Self-study questions on a computed binder for a hemerythrin-like protein

The target is a hemerythrin HHE cation binding domain-containing protein from Desulfuromusa, and the binder is a minibinder of 83 residues. No binding was measured for anything described here: the structures and the outcomes are all computed predictions.

Target sequence: MSDDNIEMKSALGALRNNAFNIQSLLKMVQKGEESTEILNQITEIIETHFDSAESLAIDITDEHIKDHREILKHLKMAHADWCDGKITDTYYAEVLNSRLYKHFSSHLQPLIDKHLDETERMKFKL

Starting binder sequence: MAVFRVMRLIIRELRKLFKSEIARRLFDDLEAKVDEYERIARARASNPFYSRAASRPRGSESRLLRAFIRELFKLLAIIEANQ

The starting design is modelled with two of its helices, the first and the fourth, against the target. On helix 1, binder V3 and V6 lie against target Q41, V6 also meets E37, and R5 forms a salt bridge with target E34. Further along, L9 meets target M28 and E34, I10 sits on N21 and L25, and L17 touches F20. F18, in the loop that follows, rests on target N17.

On helix 4, binder S62 hydrogen-bonds to target E44, and R66 pairs with the same residue through a salt bridge. L65 covers target Q41, E44 and I45, while I69 meets I45 and T48. F73 fills a patch made by target A11, A14, L15 and S52, and L76 lies on A14 and N17. Near the end, A77 meets target S10, and E80 touches S10, G13 and F124 and hydrogen-bonds to N17.

Each trial below makes one or more replacements in the parent, meaning the best design so far. A variant becomes the new parent only if it is predicted to do better.

Q: Trial 1 replaces three binder residues at once, I10M/L65R/E80Q. Assess whether this variant is likely to gain or lose affinity for the target.

A: Likely to lose affinity, by a large predicted margin, so the parent stays. The model no longer settles on a trustworthy arrangement, and the new contacts cannot be read. In the parent, I10 sits on target N21 and L25, L65 on Q41, E44 and I45, and E80 on S10, G13, F124 and N17. L65R may hurt by putting a charge where a greasy side chain met I45, but the trial cannot separate the three replacements.

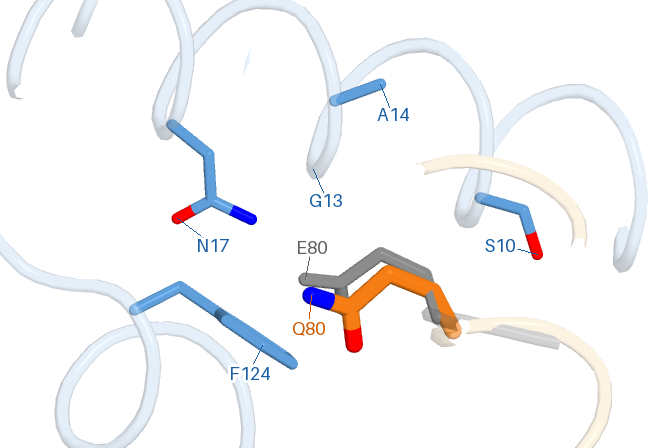
E80Q laid onto the earlier design's pose, with the old side chain in gray, the new one in orange and target residues including S10, N17 and F124 in blue. Only one of the repeated predictions is pictured each time, with dashes for its possible hydrogen bonds; the text counts only contacts that most of the models share.

Q: Trial 2 makes the replacement F18W in the loop after helix 1, where the parent's phenylalanine rests on target N17. Is predicted binding to the target preserved?

A: No, it is predicted to be reduced, and the parent stays. Tryptophan is also aromatic but larger, and the model gives no reliable placement for it. The extra size may be hard to fit beside N17, though that is only an inference.

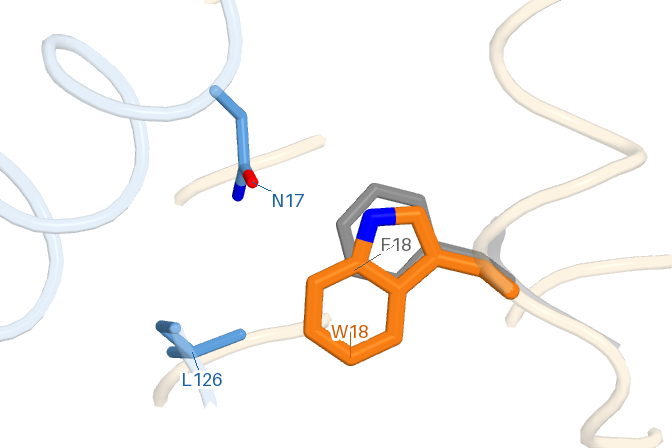
F18W in close-up, with target residues N17 and L126.

Q: Trial 3 makes the replacement R66N on helix 4. I need a binder predicted to be at least as good as the parent. Does this one clear that bar?

A: No, it falls short in the prediction, and R66 is kept. The arginine packs on target E44 and forms a salt bridge with it. N66 hydrogen-bonds to E44 and T48 instead, and binder F73 gains contact with N18. Asparagine has no charge, so the likely cost is the lost ion pair with E44.

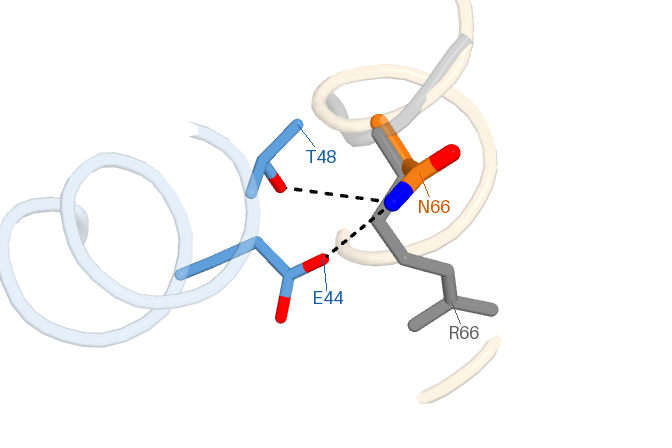
R66N in close-up, with target residues E44 and T48.

Q: Trial 4 makes the replacement A2G, at the start of helix 1. Which better describes the variant: a stronger predicted binder than the parent, or a weaker one?

A: A stronger one, as predicted, so A2G is carried forward. The local contacts do not explain it: A2 only grazes target E37, and G2 only grazes Q41. Elsewhere, binder E80 gains a salt bridge with target R16, but nothing shows that this distant change causes the gain.

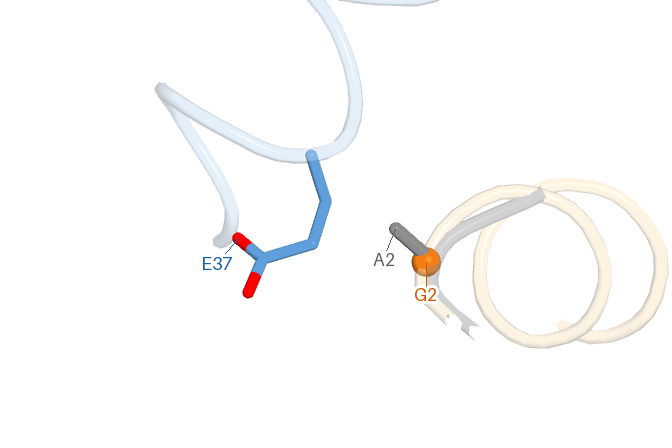
A2G in close-up, with target residue E37.

Q: Trial 5 makes the replacement E80R near the end of helix 4, in the parent that now carries A2G. How does it alter the way the binder is predicted to recognise the target?

A: Recognition is predicted to worsen, and E80 stays. The glutamate touches target S10 and G13, hydrogen-bonds to N17 and pairs with R16. R80 keeps G13 and the N17 hydrogen bond, and adds F124 and hydrogen bonds to the backbone of K123 and F124. Even so, the salt bridge is gone, and a positive charge near target R16 is probably unwelcome.

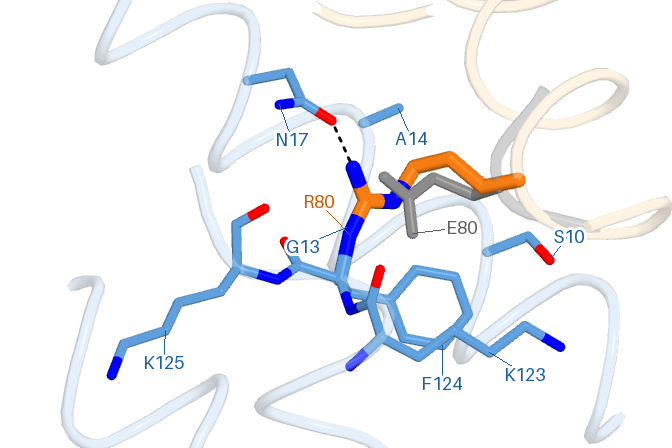
E80R in close-up, with target residues including N17, K123 and F124.

Q: Trial 6 makes the replacement A77V on helix 4, where the alanine meets target S10. Is predicted binding better afterwards, or not?

A: Not better; it is predicted to be about the same, and the parent stays. V77 makes only slight contact with target S10, A11 and A14. Binder E13 gains a hydrogen bond to S24, while E80 loses its salt bridge with R16. These changes may roughly offset one another.

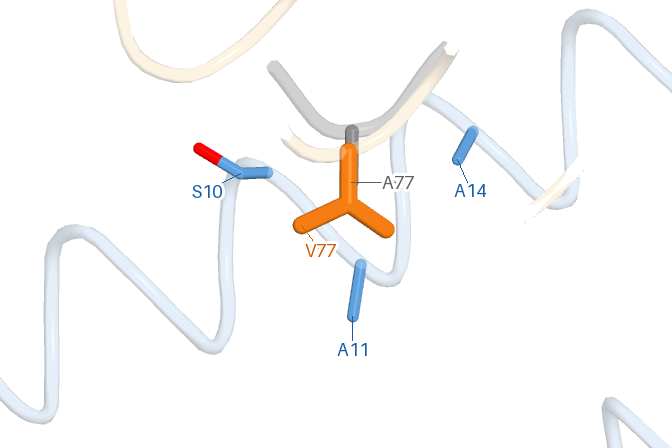
A77V in close-up, with target residues S10, A11 and A14.

Q: Trial 7 replaces three residues of helix 4 together, S62Y/A77M/E80T. Assess whether the variant is likely to gain or lose affinity for the target.

A: Likely to lose affinity, with a large predicted drop, so the parent stays. No dependable pose remains. The parent's S62 hydrogen-bonds to target E44, A77 meets S10, and E80 holds S10, G13, R16 and N17. Two side chains become much bulkier and one loses its charge, any of which could disturb the fit; the trial does not say which matters.

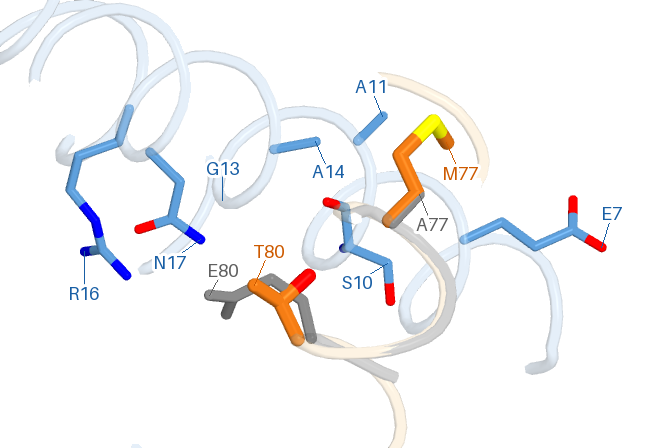
E80T and A77M laid onto the earlier design's pose, with target residues including S10, R16 and N17.

Q: Trial 8 makes the replacement L65F on helix 4, where the leucine covers target Q41, E44 and I45. Is predicted binding to the target preserved?

A: No, it is greatly reduced in the prediction, and L65 stays. The model loses its confident arrangement. Phenylalanine is greasy too, so a simple loss of greasy character does not account for the result, and the contacts offer no clear reason.

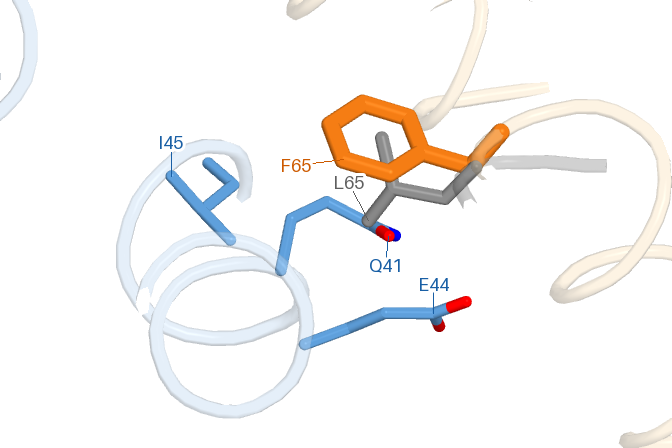
L65F in close-up, with target residues Q41, E44 and I45.

Q: Trial 9 makes the replacement I10M on helix 1. Does the variant clear the bar of being predicted at least as good as the parent?

A: Yes, and it is predicted to surpass it, so I10M is carried forward alongside A2G. I10 sits on target N21 and L25. M10 keeps both and reaches I45, and its backbone hydrogen-bonds to N21. Nearby, binder V6 gains I38, E13 gains S24 and L14 gains N21. A long, greasy side chain plausibly suits this mostly greasy pocket.

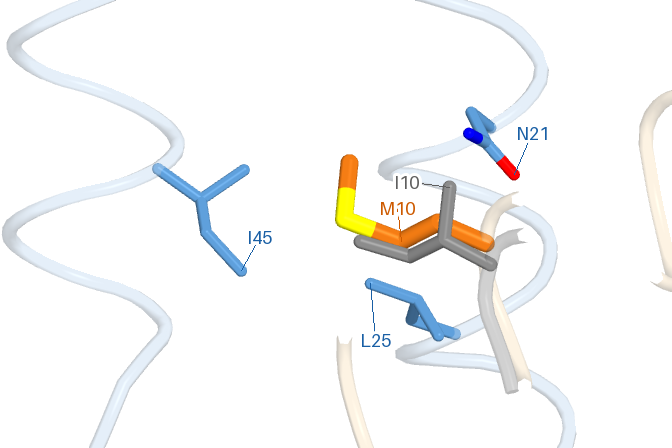
I10M in close-up, with target residues N21, L25 and I45.

Q: Trial 10 joins V6N and L14Y on helix 1 with F73L on helix 4. Which better describes the variant: a stronger predicted binder than the parent, or a weaker one?

A: A much weaker one, as predicted, and the parent stays. Yet the contacts look plentiful. N6 hydrogen-bonds to target Q41 and to the backbone of E37 and I38, Y14 hydrogen-bonds to N18 and to the backbone of N17 and N18, and L73 trades A11 for N18. Binder L9 loses M28 and I38, and M10 loses N21. Polar N6 in place of greasy V6 is one possible cost, but the replacements are not separated.

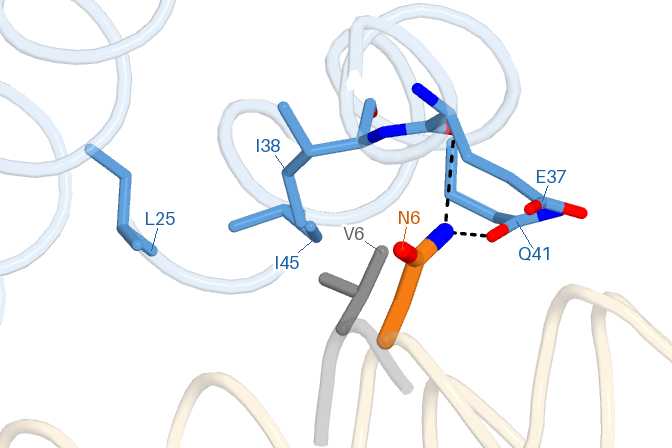
V6N in close-up, with target residues including E37, I38 and Q41.

Q: Trial 11 replaces three residues of helix 4, L65W/L72K/F73L. How does this alter the way the binder is predicted to recognise the target?

A: Recognition is predicted to improve, and all three are carried forward. W65 keeps target Q41, E44 and I45 and adds a hydrogen bond to Q41. K72 hydrogen-bonds to N18 and N21, which L72 only grazed. L73 keeps A14 and L15 and exchanges A11 for N18. Binder R66 switches its salt bridge from E44 to D51. The added polar contacts may help, but credit belongs to the set.

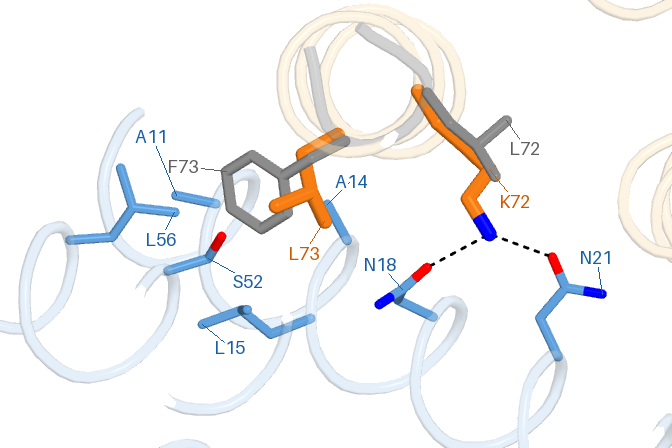
F73L and L72K in close-up, with target residues including A14, L15, N18 and N21.

Q: Trial 12 makes the replacement A77V again, now in the parent carrying A2G/I10M/L65W/L72K/F73L. Is predicted binding better, or not?

A: Not better; it is predicted to be far worse, and A77 stays. The alanine's contact with target S10 can no longer be traced to a reliable successor, because the pose is lost. The same replacement made little difference in trial 6, so added size alone does not explain the drop, and neither do the contacts.

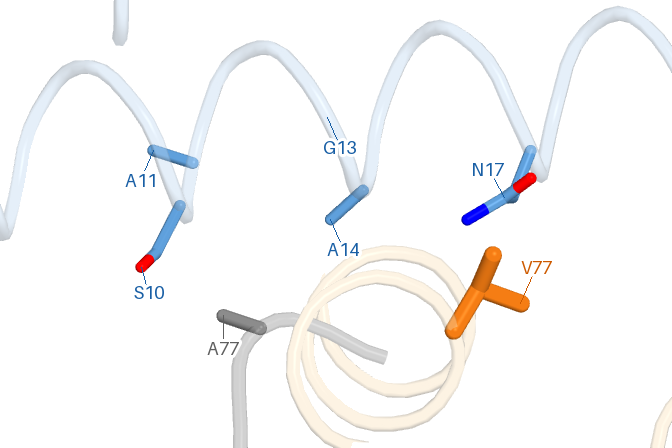
A77V laid onto the earlier design's pose, with target residues including S10, A14 and N17.

Q: Trial 13 makes the replacement G2H at the start of helix 1. Assess whether the variant is likely to gain or lose affinity for the target.

A: Likely neither; predicted affinity roughly holds, and the parent keeps G2. The glycine only grazes target E37 and Q41, while H2 packs against E37. A larger side chain gains real contact here without a predicted benefit, perhaps because this edge of the interface matters little.

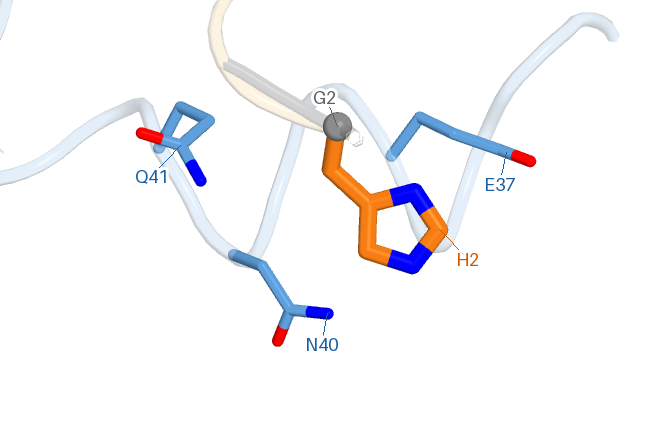
G2H in close-up, with target residues E37, N40 and Q41.

Q: Trial 14 joins L14Q and L17Q on helix 1 with A77V on helix 4. Is predicted binding to the target preserved?

A: Yes, essentially preserved, though not improved, so the parent stays. Q14 still meets target N21, adds N17 and hydrogen-bonds to N17's backbone. Q17 just reaches N17 and F20, where L17 had no steady contact. V77 still meets S10. Binder L76 gains N18, but M10 loses I22, E13 loses S24 and F18 loses N17. Gains and losses may balance.

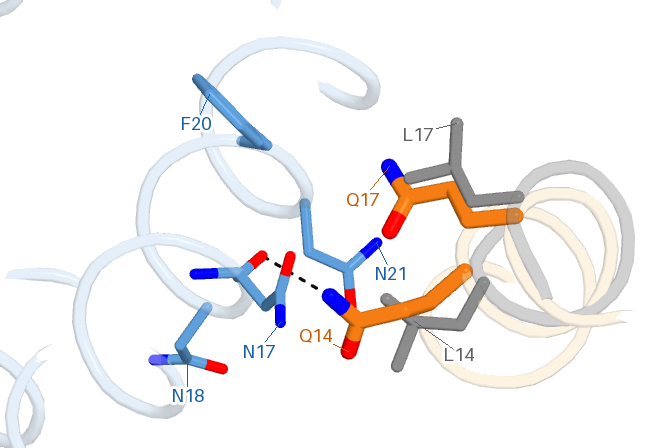
L14Q and L17Q in close-up, with target residues N17, N18, F20 and N21.

Q: Trial 15 makes the replacement F18H in the loop after helix 1. Does the variant clear the bar of being predicted at least as good as the parent?

A: Yes, it roughly matches the parent in the prediction but does not replace it. F18 packs on target N17, whereas H18 hydrogen-bonds to it. Binder R5 loses E37 and M10 loses I22. Histidine is smaller than tryptophan and can bond with a polar neighbour, which may be why it is tolerated here.

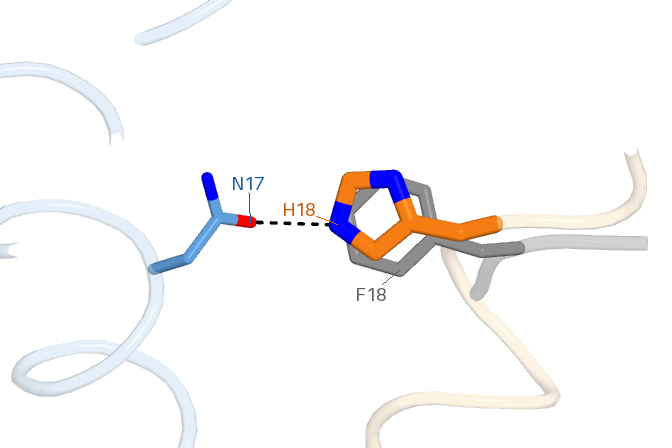
F18H in close-up, with target residue N17.

Q: Trial 16 makes the replacement E80N near the end of helix 4. Which better describes the variant: a stronger predicted binder than the parent, or a weaker one?

A: Neither; the two are predicted to bind about equally, and E80 stays. N80 keeps the glutamate's contacts with target S10 and G13 and its hydrogen bond to N17, and adds F124. Binder F18 also gains K125. The charge seems dispensable here, provided the side chain stays polar enough to bond with N17.

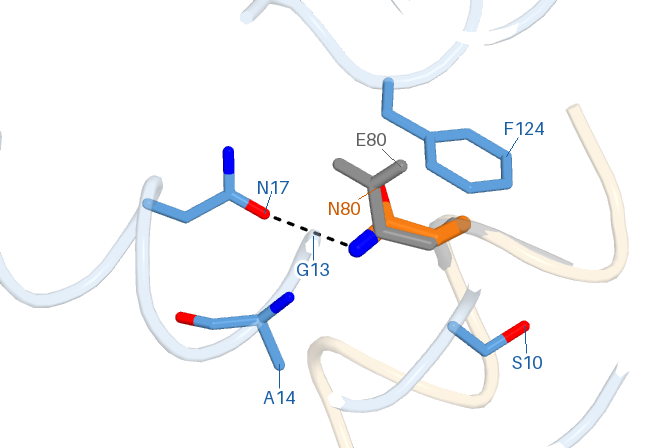
E80N in close-up, with target residues including S10, G13, N17 and F124.

Q: Trial 17 makes the replacement E80I at the same position. How does it alter the way the binder is predicted to recognise the target?

A: Recognition is predicted to worsen greatly, and E80 stays. The confident pose disappears, and with it any reliable view of S10, G13 and N17. Isoleucine's side chain cannot hydrogen-bond, so losing the polar partner for target N17 is a likely part of the cost.

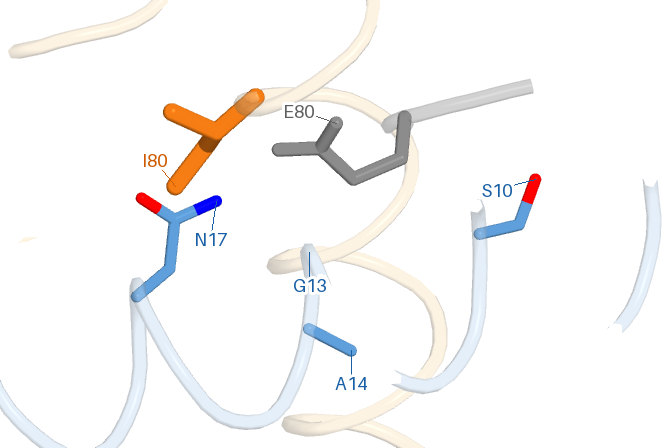
E80I laid onto the earlier design's pose, with target residues S10, G13, A14 and N17.

Q: Trial 18 makes the replacement L17Q alone, at the end of helix 1. Is predicted binding better, or not?

A: Not better; it is predicted to be about unchanged, and the parent stays. L17 has no steady contact with the target, while Q17 hydrogen-bonds to N17. One more polar contact at this edge appears to add little.

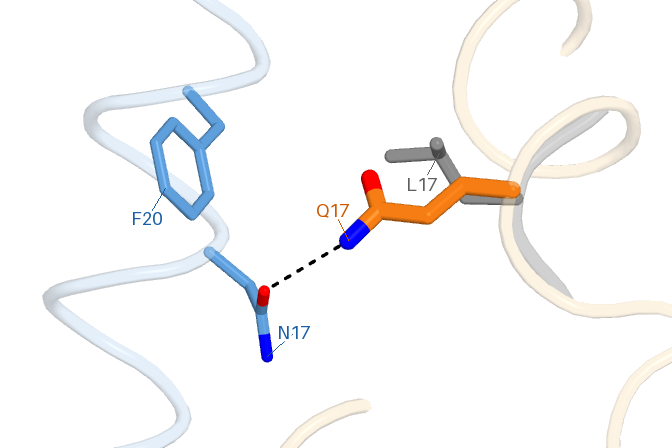
L17Q in close-up, with target residues N17 and F20.

The best design overall is therefore the one from trial 11, carrying A2G/I10M/L65W/L72K/F73L. It is predicted to be far better than the starting design, with a confidently modelled interface.

Final binder sequence: MGVFRVMRLMIRELRKLFKSEIARRLFDDLEAKVDEYERIARARASNPFYSRAASRPRGSESRLWRAFIREKLKLLAIIEANQ

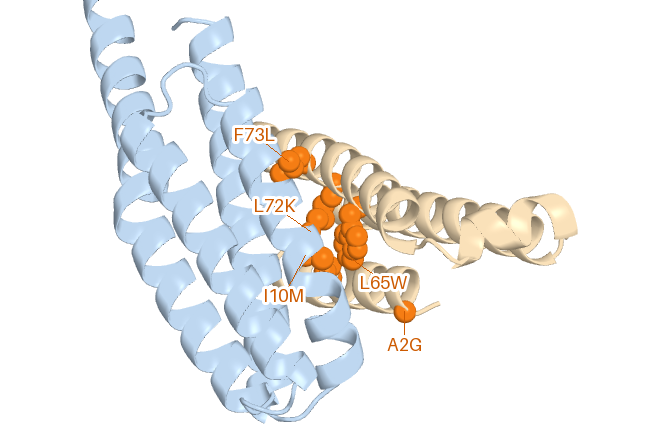
The whole final complex, with the target in pale blue, the binder in pale orange and the side chains that differ from the start as orange spheres.

What does this target want from a binder? The predictions favor a greasy core edged with polar contacts. On helix 1, position 10 is central: methionine improves on isoleucine there, reaching target N21, I22, L25 and I45. Valine at position 6 is worth keeping, since asparagine appears only in a set that fails, though its own share is unknown. Positions 2, 14 and 17 look more forgiving. Glycine at 2 is favored over alanine, histidine there changes little, and glutamine is tolerated at 17, and at 14 in a combined trial.

On helix 4, position 65 needs care. Leucine works and tryptophan belongs to the winning set, but phenylalanine fails badly and arginine appears in a failing set. Position 66 favors a positive charge, which can pair with target E44 or D51. Lysine at 72, facing N18 and N21, and leucine at 73, against A14, L15 and N18, both arrive in the winning set. Leucine at 73 also appears in a failing one, so its own effect is unsettled.

Position 80 calls for a polar side chain that bonds with target N17. Glutamate and asparagine serve, while isoleucine and arginine are best avoided; glutamine and threonine were tried only within failing sets. At 18, phenylalanine or histidine suits N17 better than tryptophan. At 77, alanine is the safer choice, because valine ranges from harmless to very damaging depending on the rest of the design.